# A nanobody against a periplasmic binding family protein: variants at the interface

The target was a periplasmic binding family protein from Methylococcaceae, possibly one domain of it. The binder was a nanobody of 114 residues, numbered sequentially along the chain. All structures and all changes in binding described here were predicted by computation, not measured at the bench.

Target sequence: MKRLLVLGLTAALMPFSIAWADLYIIANKDLPATQLDKEDIAAIYLLKKKHWENGDDIMPINLPPQADARTRFTAEIFDSTPDKLGSYWDKMLFKGETPPVTQNSEQAVILFVERIKGAIGYVETKPQSPQIKVLQQFSSK

Starting nanobody: QVQLVESGGGLVQVGGSLRLSCVVSGSLFRLFDIGWYRQAPGKRREMVADITSGGDTNYAGSVKGRFTISRDNAKKTSYLQMNNVKPEDTGVYYCRLDVIDEYWGQGTQVTVSS

Folding the sequences together gives this model.
């Protein structure tokens, strides 16, 4: 009985493993797009897609390289880590292309997306704002 | 998940032709610029050719007019057509995607013999 209860408590602690959270791709509720696939999101964040269907400029919003959501986003979209895209962005800067603007927190991303119609961002915490819609969700499974 | 596999290498006589293939797994192939590089024994890896996602090509001076890079997005494949090969074309040929650092294939050996 005691040993089985200790093993049961140990098994209950096994879900304490580090696992990926869900990832939400978010935009302003007034954006005409309703859903994006992985290729769409990748093209936007590489600056290979620069305009929404209505002609508005796309403003992709990034998080710092060390942020959990940035790590999850890069793994999900590019099957990679943020540091492995460094040479791409060095090349783009040399060509005069500005990387996606970085906000310091998921809350800052949410506030930006609420105010800027062309903005797109990503968060691991499901937004509760009525001004935001989810264009894609990737499950941790 | 992105993986690259080069194939088509082998022995070829001086002045001959060989076509290399790079098959890329994953849904993002169409977005990537693709480069071919080569490494001779004891030498640094050098660029041979690249092709942008839009289809624009660029060649090292040593291969211009002899090699042709192409891509087939439906097959997720880049090709390097090597014509009029020379002994200095001997080496291991690698393909690379431009977006992700350190995404290289294992390479395919090309040996030019007289």
């Amino acid at each position: 009985m005691k040993r089985l209860l200790v093993l049961g408590l140990t098994a209950a602690l096994m879900p304490f493993s580090i696992a990926w959270a869900d990832l939400y791709i978010i935009a302003n509720k007034d954006l005409p797009a309703t859903q994006l696939d992985k290729e769409d999101i990748a093209a936007i964040y590489l600056l290979k897609k620069k305009h929404w269907e209505n002609g508005d400029d796309i403003m992709p919003i990034n998080l710092p390289p060390q942020a959990d959501a940035r790590t999850r986003f890069t793994a999900e979209i590019f099957d990679s880590t943020p540091d492995k895209l460094g040479s791409y962005w060095d090349k783009m800067l040399f060509k005069g292309e500005t990387p996606p603007v970085t906000q310091n927190s998921e809350q800052a991303v949410i506030l930006f997306v609420e105010r800027i119609k062309g903005a797109i961002g990503y968060v691991e915490t499901k937004p509760q704002s009525p001004q935001i819609k989810v264009l894609q969700q990737f499950s941790s499974k | 998940q992105v993986q690259l596999v080069e194939s088509g290498g082998g022995l070829v006589q001086v002045g001959g032709s060989l076509r290399l293939s790079c098959v890329v797994s994953g849904s993002l192939f169409r977005l990537f610029d693709i480069g071919w590089y080569r490494q001779a024994p004891g030498k640094r890896r050098e660029m041979v050719a690249d092709i942008t996602s839009g289809g624009d090509t660029n060649y090292a001076g040593s291969v211009k007019g002899r090699f042709t890079i192409s891509r087939d997005n439906a097959k997720k494949t880049s090709y390097l057509q090597m014509n009029n090969v020379k002994p200095e074309d001997t080496g291991v040929y690698y393909c690379r995607l431009d977006v992700i650092d350190e995404y290289w294939g294992q390479g395919t050996q090309v040996t030019v013999s007289s």

In the starting model, two of the nanobody's loops did most of the work. In CDR1, Leu28 and Leu31 lay against a helical stretch of the target around Glu39, Ala42 and Ala43, Arg30 paired with target Glu39, and Asp33 formed salt bridges with target Lys48 and Lys91. In CDR3, Val99 and Ile100 filled a greasy area near target Leu46, Phe78 and Leu85, while Asp98 paired with target Lys91 and Asp101 bonded to target Lys84 and Ser87. Ser53 of CDR2 added a hydrogen bond to target Lys48. This design was the first template. Each variant was compared with the current template and replaced it only if it was superior.

## 1. L28I with E102Y

This variant combined a substitution in CDR1 with one in CDR3. Leu28 had rested on target Glu39, Ala42 and Phe78, whereas Glu102 had only a slight contact with target Lys84. The pair was expected to reduce affinity greatly, and the template was retained. Neither new side chain could be placed with confidence, so the model gave no contacts to explain the loss, and the pair alone could not show which substitution was responsible.

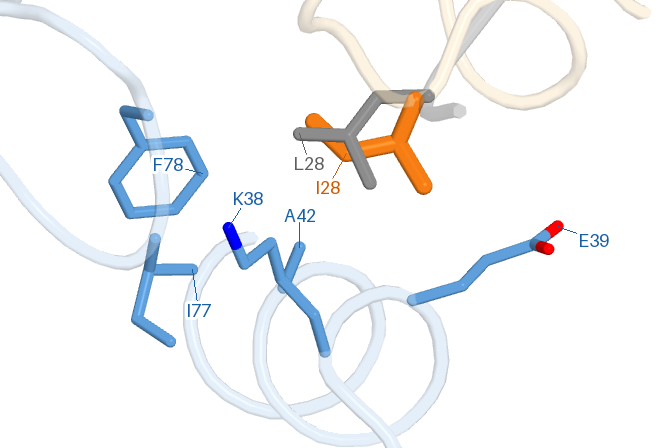
Close-up of L28I, with the old side chain in gray, the new one in orange and target residues including Lys38, Glu39, Ala42 and Phe78 in blue. In every panel, a dashed line is a polar contact in that particular model; the text goes by what most predictions agree on, which may be fewer bonds.

## 2. E102Y

Here the CDR3 substitution was made alone. It exchanged acidic Glu102, lightly touching target Lys84, for a large aromatic residue. The variant was inferior by the score, and the template stood. Tyr102 had no reliable position in the model. One plausible reason is the loss of a negative charge close to a lysine, though the original contact was slight.

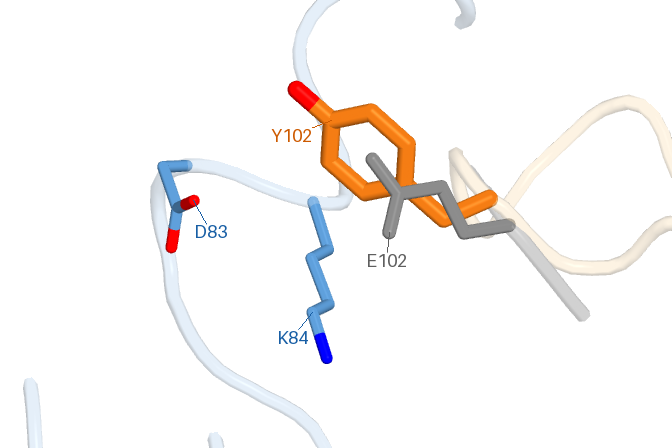
Close-up of E102Y near target Asp83 and Lys84.

## 3. L28S

At position 28 in CDR1, Leu, which had packed against target Glu39, Ala42 and Phe78, was replaced by the small, polar Ser. Reduced affinity was expected, so Leu28 stayed in the template. The new residue's contacts could not be modelled reliably. The likely reason is that Ser offers much less nonpolar surface to target Ala42 and Phe78.

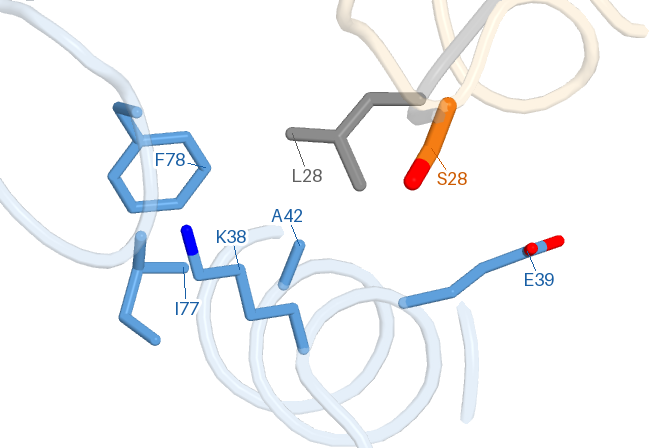
Close-up of L28S near target Lys38, Glu39, Ala42 and Phe78.

## 4. D33S

Asp33, at the end of CDR1, had formed salt bridges with two target lysines, Lys48 and Lys91. The substitution put a neutral Ser in its place. By the score this variant was inferior, and the template was unchanged. No dependable contacts emerged for Ser33, but the chemistry suggests a cause: Ser has no charge with which to pair with either lysine.

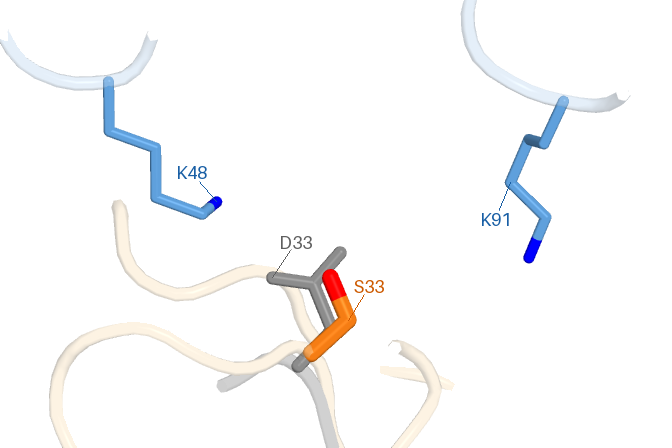
Close-up of D33S near target Lys48 and Lys91.

## 5. L31W with D101E

This variant changed the centre of CDR1 and a key residue of CDR3. Leu31 had packed on target Glu39, Ala42 and Ala43, and its backbone had bonded to target Lys48. Asp101 had shared a backbone-to-backbone hydrogen bond with target Lys84, packed on that same lysine and bonded to target Ser87. The two substitutions together were far inferior by the score and were not adopted. With neither residue confidently placed, the blame could not be divided. Trp may have been too bulky beside the two alanines, and Glu101, though still acidic, was longer than Asp.

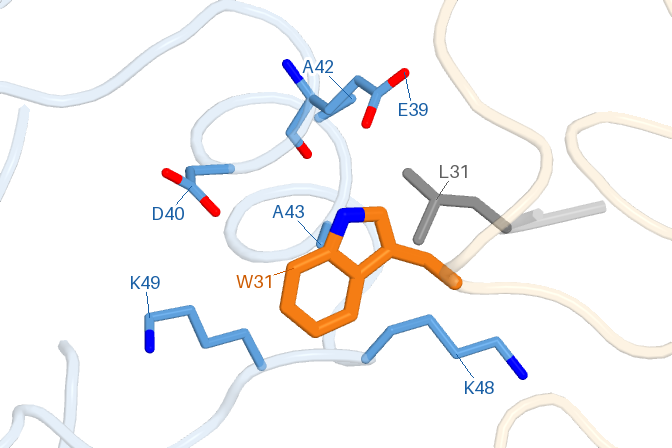
Close-up of L31W near target Glu39, Ala42, Ala43 and Lys48.

## 6. L31F

Position 31 was next changed by itself, from Leu to the aromatic Phe. The residue being replaced was the same one that had packed on target Glu39, Ala42 and Ala43. A large drop in affinity was expected, and Leu31 remained. The model could not settle Phe31 at the interface. Since this single substitution was enough to do the harm, a ring at this position probably took up more room than the surface allowed.

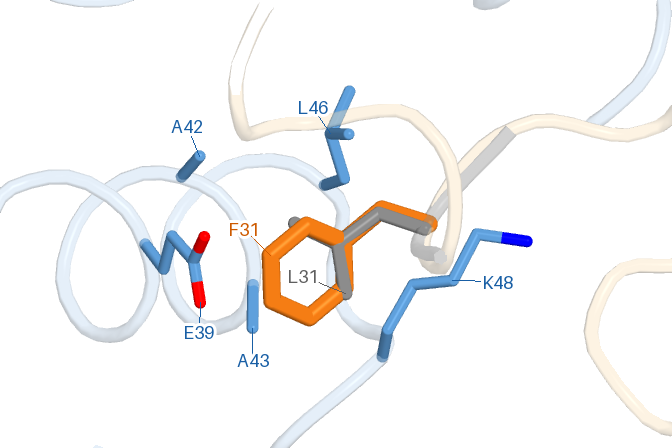
Close-up of L31F near target Glu39, Ala42, Ala43, Leu46 and Lys48.

## 7. E102R

Glu102 of CDR3, with its faint contact to target Lys84, was replaced by Arg, reversing its charge. The variant was expected to reduce affinity, leaving the template as before. Arg102 could not be positioned confidently. Repulsion between its positive charge and target Lys84 is a reasonable inference, and the loss of the acid is a feature shared with E102Y.

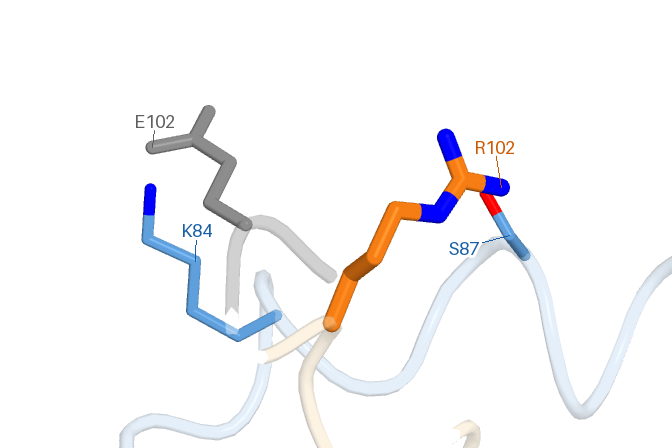
Close-up of E102R, laid onto the earlier design's pose, near target Lys84 and Ser87.

## 8. L31V with Y103L

One substitution trimmed the CDR1 residue that packed on target Glu39, Ala42 and Ala43; the other replaced Tyr103 of CDR3, whose side chain had bonded to the backbone of target Asp79. Together they were superior by the score, and both entered the template. Val31 kept every contact of Leu31, including the backbone hydrogen bond to target Lys48, while Leu103 had no lasting contact.

Elsewhere, Leu28 gained packing on target Lys38, Asp98 a salt bridge with target Lys48, and Asp101 packing on target Ser87. In exchange, Asp33 lost its bridge to target Lys91, Ser53 its bond to target Lys48, and Ile100 its packing on target Phe78. A smaller nonpolar residue evidently suited position 31, but the gain could not be assigned to either substitution.

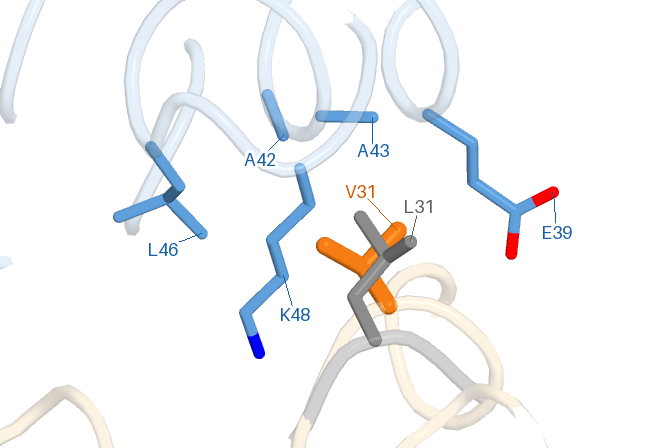
Close-up of L31V near target Glu39, Ala42, Ala43, Leu46 and Lys48.

## 9. V99M

In CDR3, Val99 had packed on target Leu46, Leu85 and Tyr88. The substitution introduced Met, which is longer and more flexible. This variant was inferior by the score, and Val99 was kept. Met99 still packed on target Leu46 and Tyr88 but exchanged Leu85 for Lys48. Trading a nonpolar neighbour for a charged one may have contributed, although the contacts changed too little to explain the result fully.

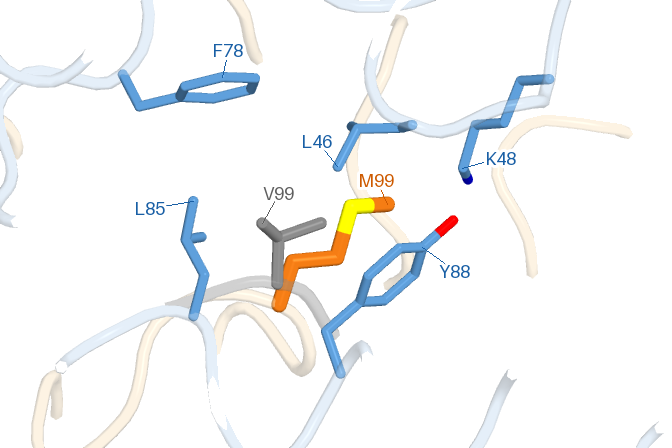
Close-up of V99M near target Leu46, Lys48, Leu85 and Tyr88.

## 10. V31F

Phe was placed at position 31 again, this time in place of Val, which had packed on target Glu39, Ala42 and Ala43. The expected affinity fell far below that of the template, which kept Val31. As before, Phe31 found no reliable placement. The repeated result in a second template strengthened the inference that the aromatic ring was too large here.

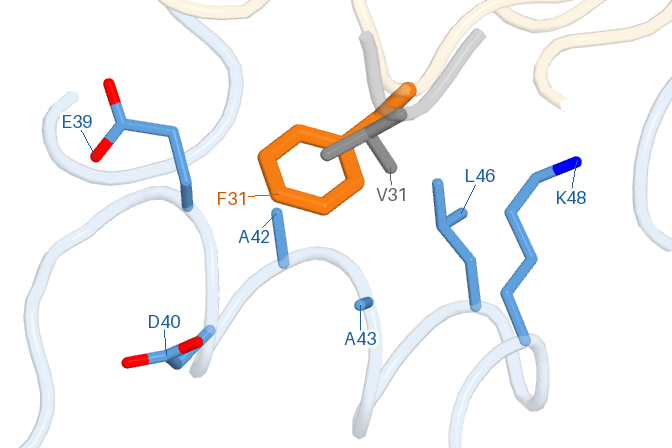
Close-up of V31F near target Glu39, Ala42, Ala43, Leu46 and Lys48.

## 11. D33Y with D101N

Both substitutions removed an acid. Asp33 had paired with target Lys48; Asp101 had bonded to target Lys84 and Ser87 and packed on both. The double variant was far inferior by the score, and both acids were retained. Neither new residue was modelled confidently. Losing the charge opposite target Lys48 probably hurt, in line with D33S, but the share due to D101N remained unknown.

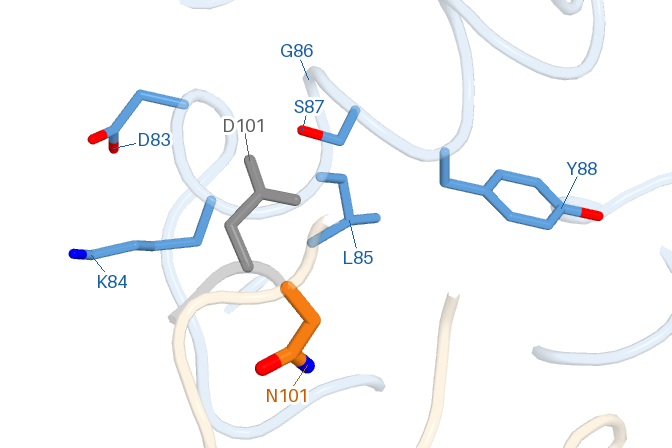
Close-up of D101N, laid onto the earlier design's pose, near target Lys84, Gly86 and Ser87.

## 12. L28I

Leu28, now packed on target Lys38, Glu39, Ala42 and Phe78, was replaced by Ile, a residue of equal size but different shape. A large gain in affinity was expected, and Ile28 joined the template. It kept its packing on target Lys38, Glu39 and Phe78 but lost Ala42, while Val31 lost its packing on Glu39. Neighbouring Ser27 gained hydrogen bonds to target Lys38 and Asp79, which may account for much of the improvement. The poor showing of L28I with E102Y had come in a different template and alongside a substitution that was unfavourable alone.

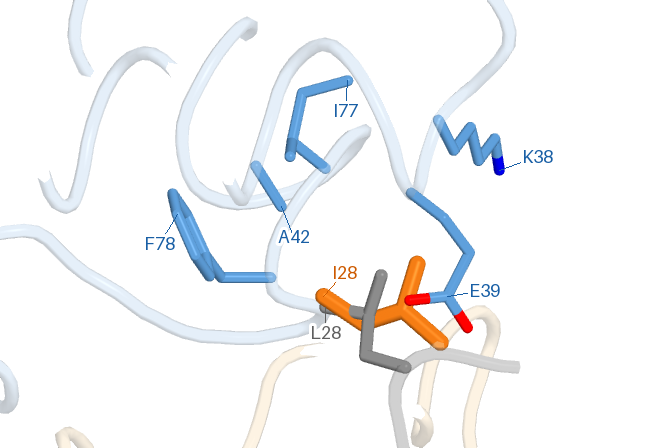
Close-up of L28I near target Lys38, Glu39, Ala42 and Phe78.

## 13. I100L

Ile100 of CDR3 had only light contact with target Phe78, Ser80 and Lys84. Its replacement, Leu, was another nonpolar residue of the same size. The score barely distinguished the two, and Ile100 stayed. Leu100 kept those light contacts and added a similar one to target Leu85. So conservative an exchange at a lightly used position would be expected to matter little.

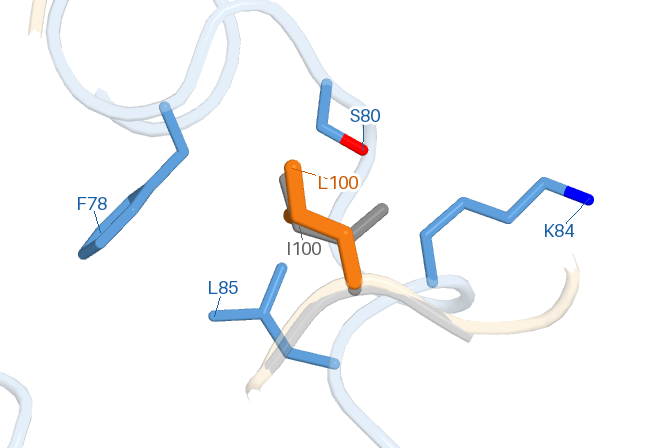
Close-up of I100L near target Phe78, Ser80, Lys84 and Leu85.

## 14. V31Q with D101W

Val31 had packed on target Ala42, Ala43 and Leu46, with backbone hydrogen bonds to Glu39 and Lys48; it became the polar Gln. Asp101, bonded to target Lys84, Gly86 and Ser87, became the bulky Trp. This pair was expected to reduce affinity severely, and neither substitution was kept. No trustworthy contacts were available for either. Gln was a poor match for a nonpolar patch, and Trp could not replace the hydrogen bonding of Asp's acid group, but the two effects were not separated.

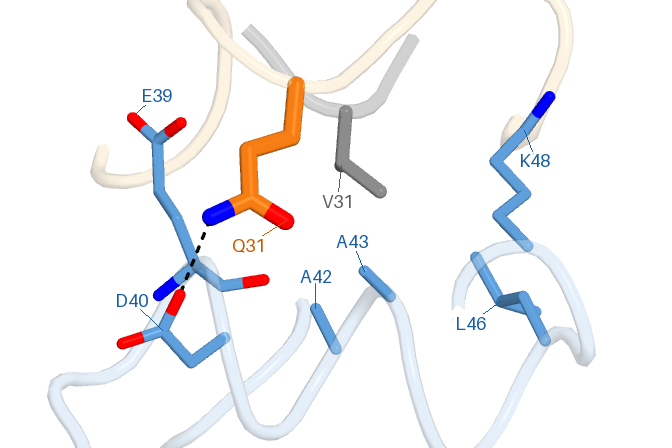
Close-up of V31Q near target Glu39, Ala42, Ala43, Leu46 and Lys48.

## 15. F32Y

Phe32 of CDR1 had only grazed target Lys48. The substitution to Tyr kept the aromatic ring and added a hydroxyl group. The variant was superior by the score, so Tyr32 was taken into the template. It touched target Lys48 and Phe78 lightly, and Val99 gained packing on target Phe78. That added nonpolar contact may have helped, though such modest changes do not fully explain the gain.

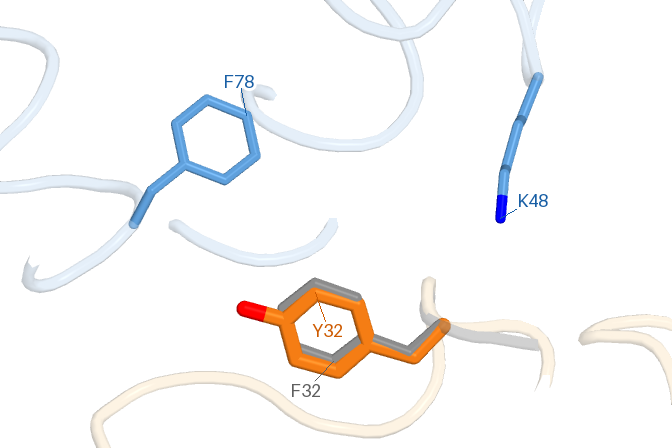
Close-up of F32Y near target Lys48 and Phe78.

## 16. D101Q

Asp101 had shared a backbone-to-backbone hydrogen bond with target Lys84, packed on Lys84 and Ser87, and bonded through its side chain to target Gly86 and Ser87. Gln replaced it, removing the charge but keeping hydrogen-bonding ability. Affinity was expected to stay about the same, and Asp101 was retained. Gln101 preserved all these contacts and added a side-chain bond to the backbone of target Asp83. Evidently an amide could serve here nearly as well as an acid.

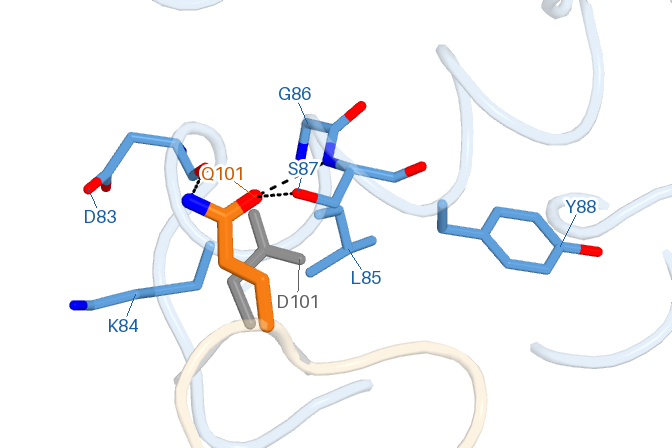
Close-up of D101Q near target Asp83, Lys84, Gly86 and Ser87.

## The resulting design

The best design was the template containing L28I, L31V, F32Y and Y103L. It was far superior to the starting nanobody by the score, and its predicted interface was modelled with confidence.

Final nanobody: QVQLVESGGGLVQVGGSLRLSCVVSGSIFRVYDIGWYRQAPGKRREMVADITSGGDTNYAGSVKGRFTISRDNAKKTSYLQMNNVKPEDTGVYYCRLDVIDELWGQGTQVTVSS

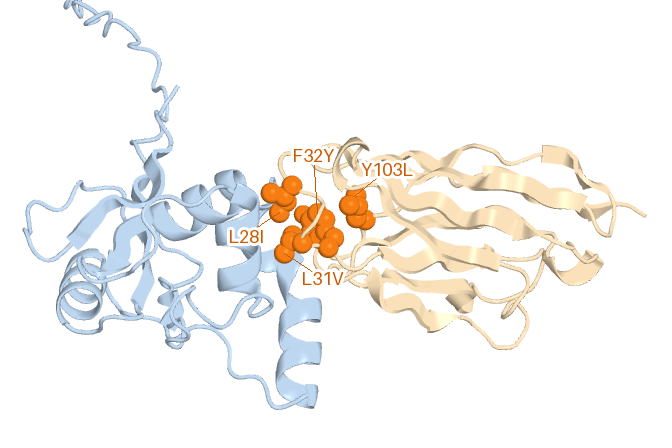
The whole final complex, with the target in pale blue, the binder in pale orange and the side chains that differ from the start as orange spheres.

## What this target wants from a binder

The predictions favored a CDR1 that lies closely on the target's helical stretch from Lys38 to Leu46. Position 28 called for a branched nonpolar side chain: Ile was best in the later template, and Ser was unfavourable. Position 31 faced target Ala42, Ala43 and Leu46 and favored a compact nonpolar residue such as Val; Phe failed in two templates, and Trp and Gln failed in combinations. At position 32, Tyr was preferred to Phe.

Charge mattered beside target Lys48. Asp33 should be kept, since Ser was unfavourable there and Tyr failed alongside D101N. Asp98 also paired with this lysine in the final model, but it was never varied. Glu102 was better left acidic near target Lys84, a lesson drawn only from the starting template.

In CDR3, Val99 suited the nonpolar pocket formed by target Leu46, Phe78, Leu85 and Tyr88 better than Met did, while position 100 accepted Ile or Leu. Position 101 needed a side chain able to hydrogen-bond near target Gly86 and Ser87; Asp and Gln served about equally, whereas Glu, Asn and Trp were tried only in unfavourable pairs and remain unresolved. The value of Leu103 is similarly uncertain, because it arrived together with Val31. Overall, the predictions favored compact nonpolar residues against the helix, acids facing the lysines, and no bulky rings at position 31.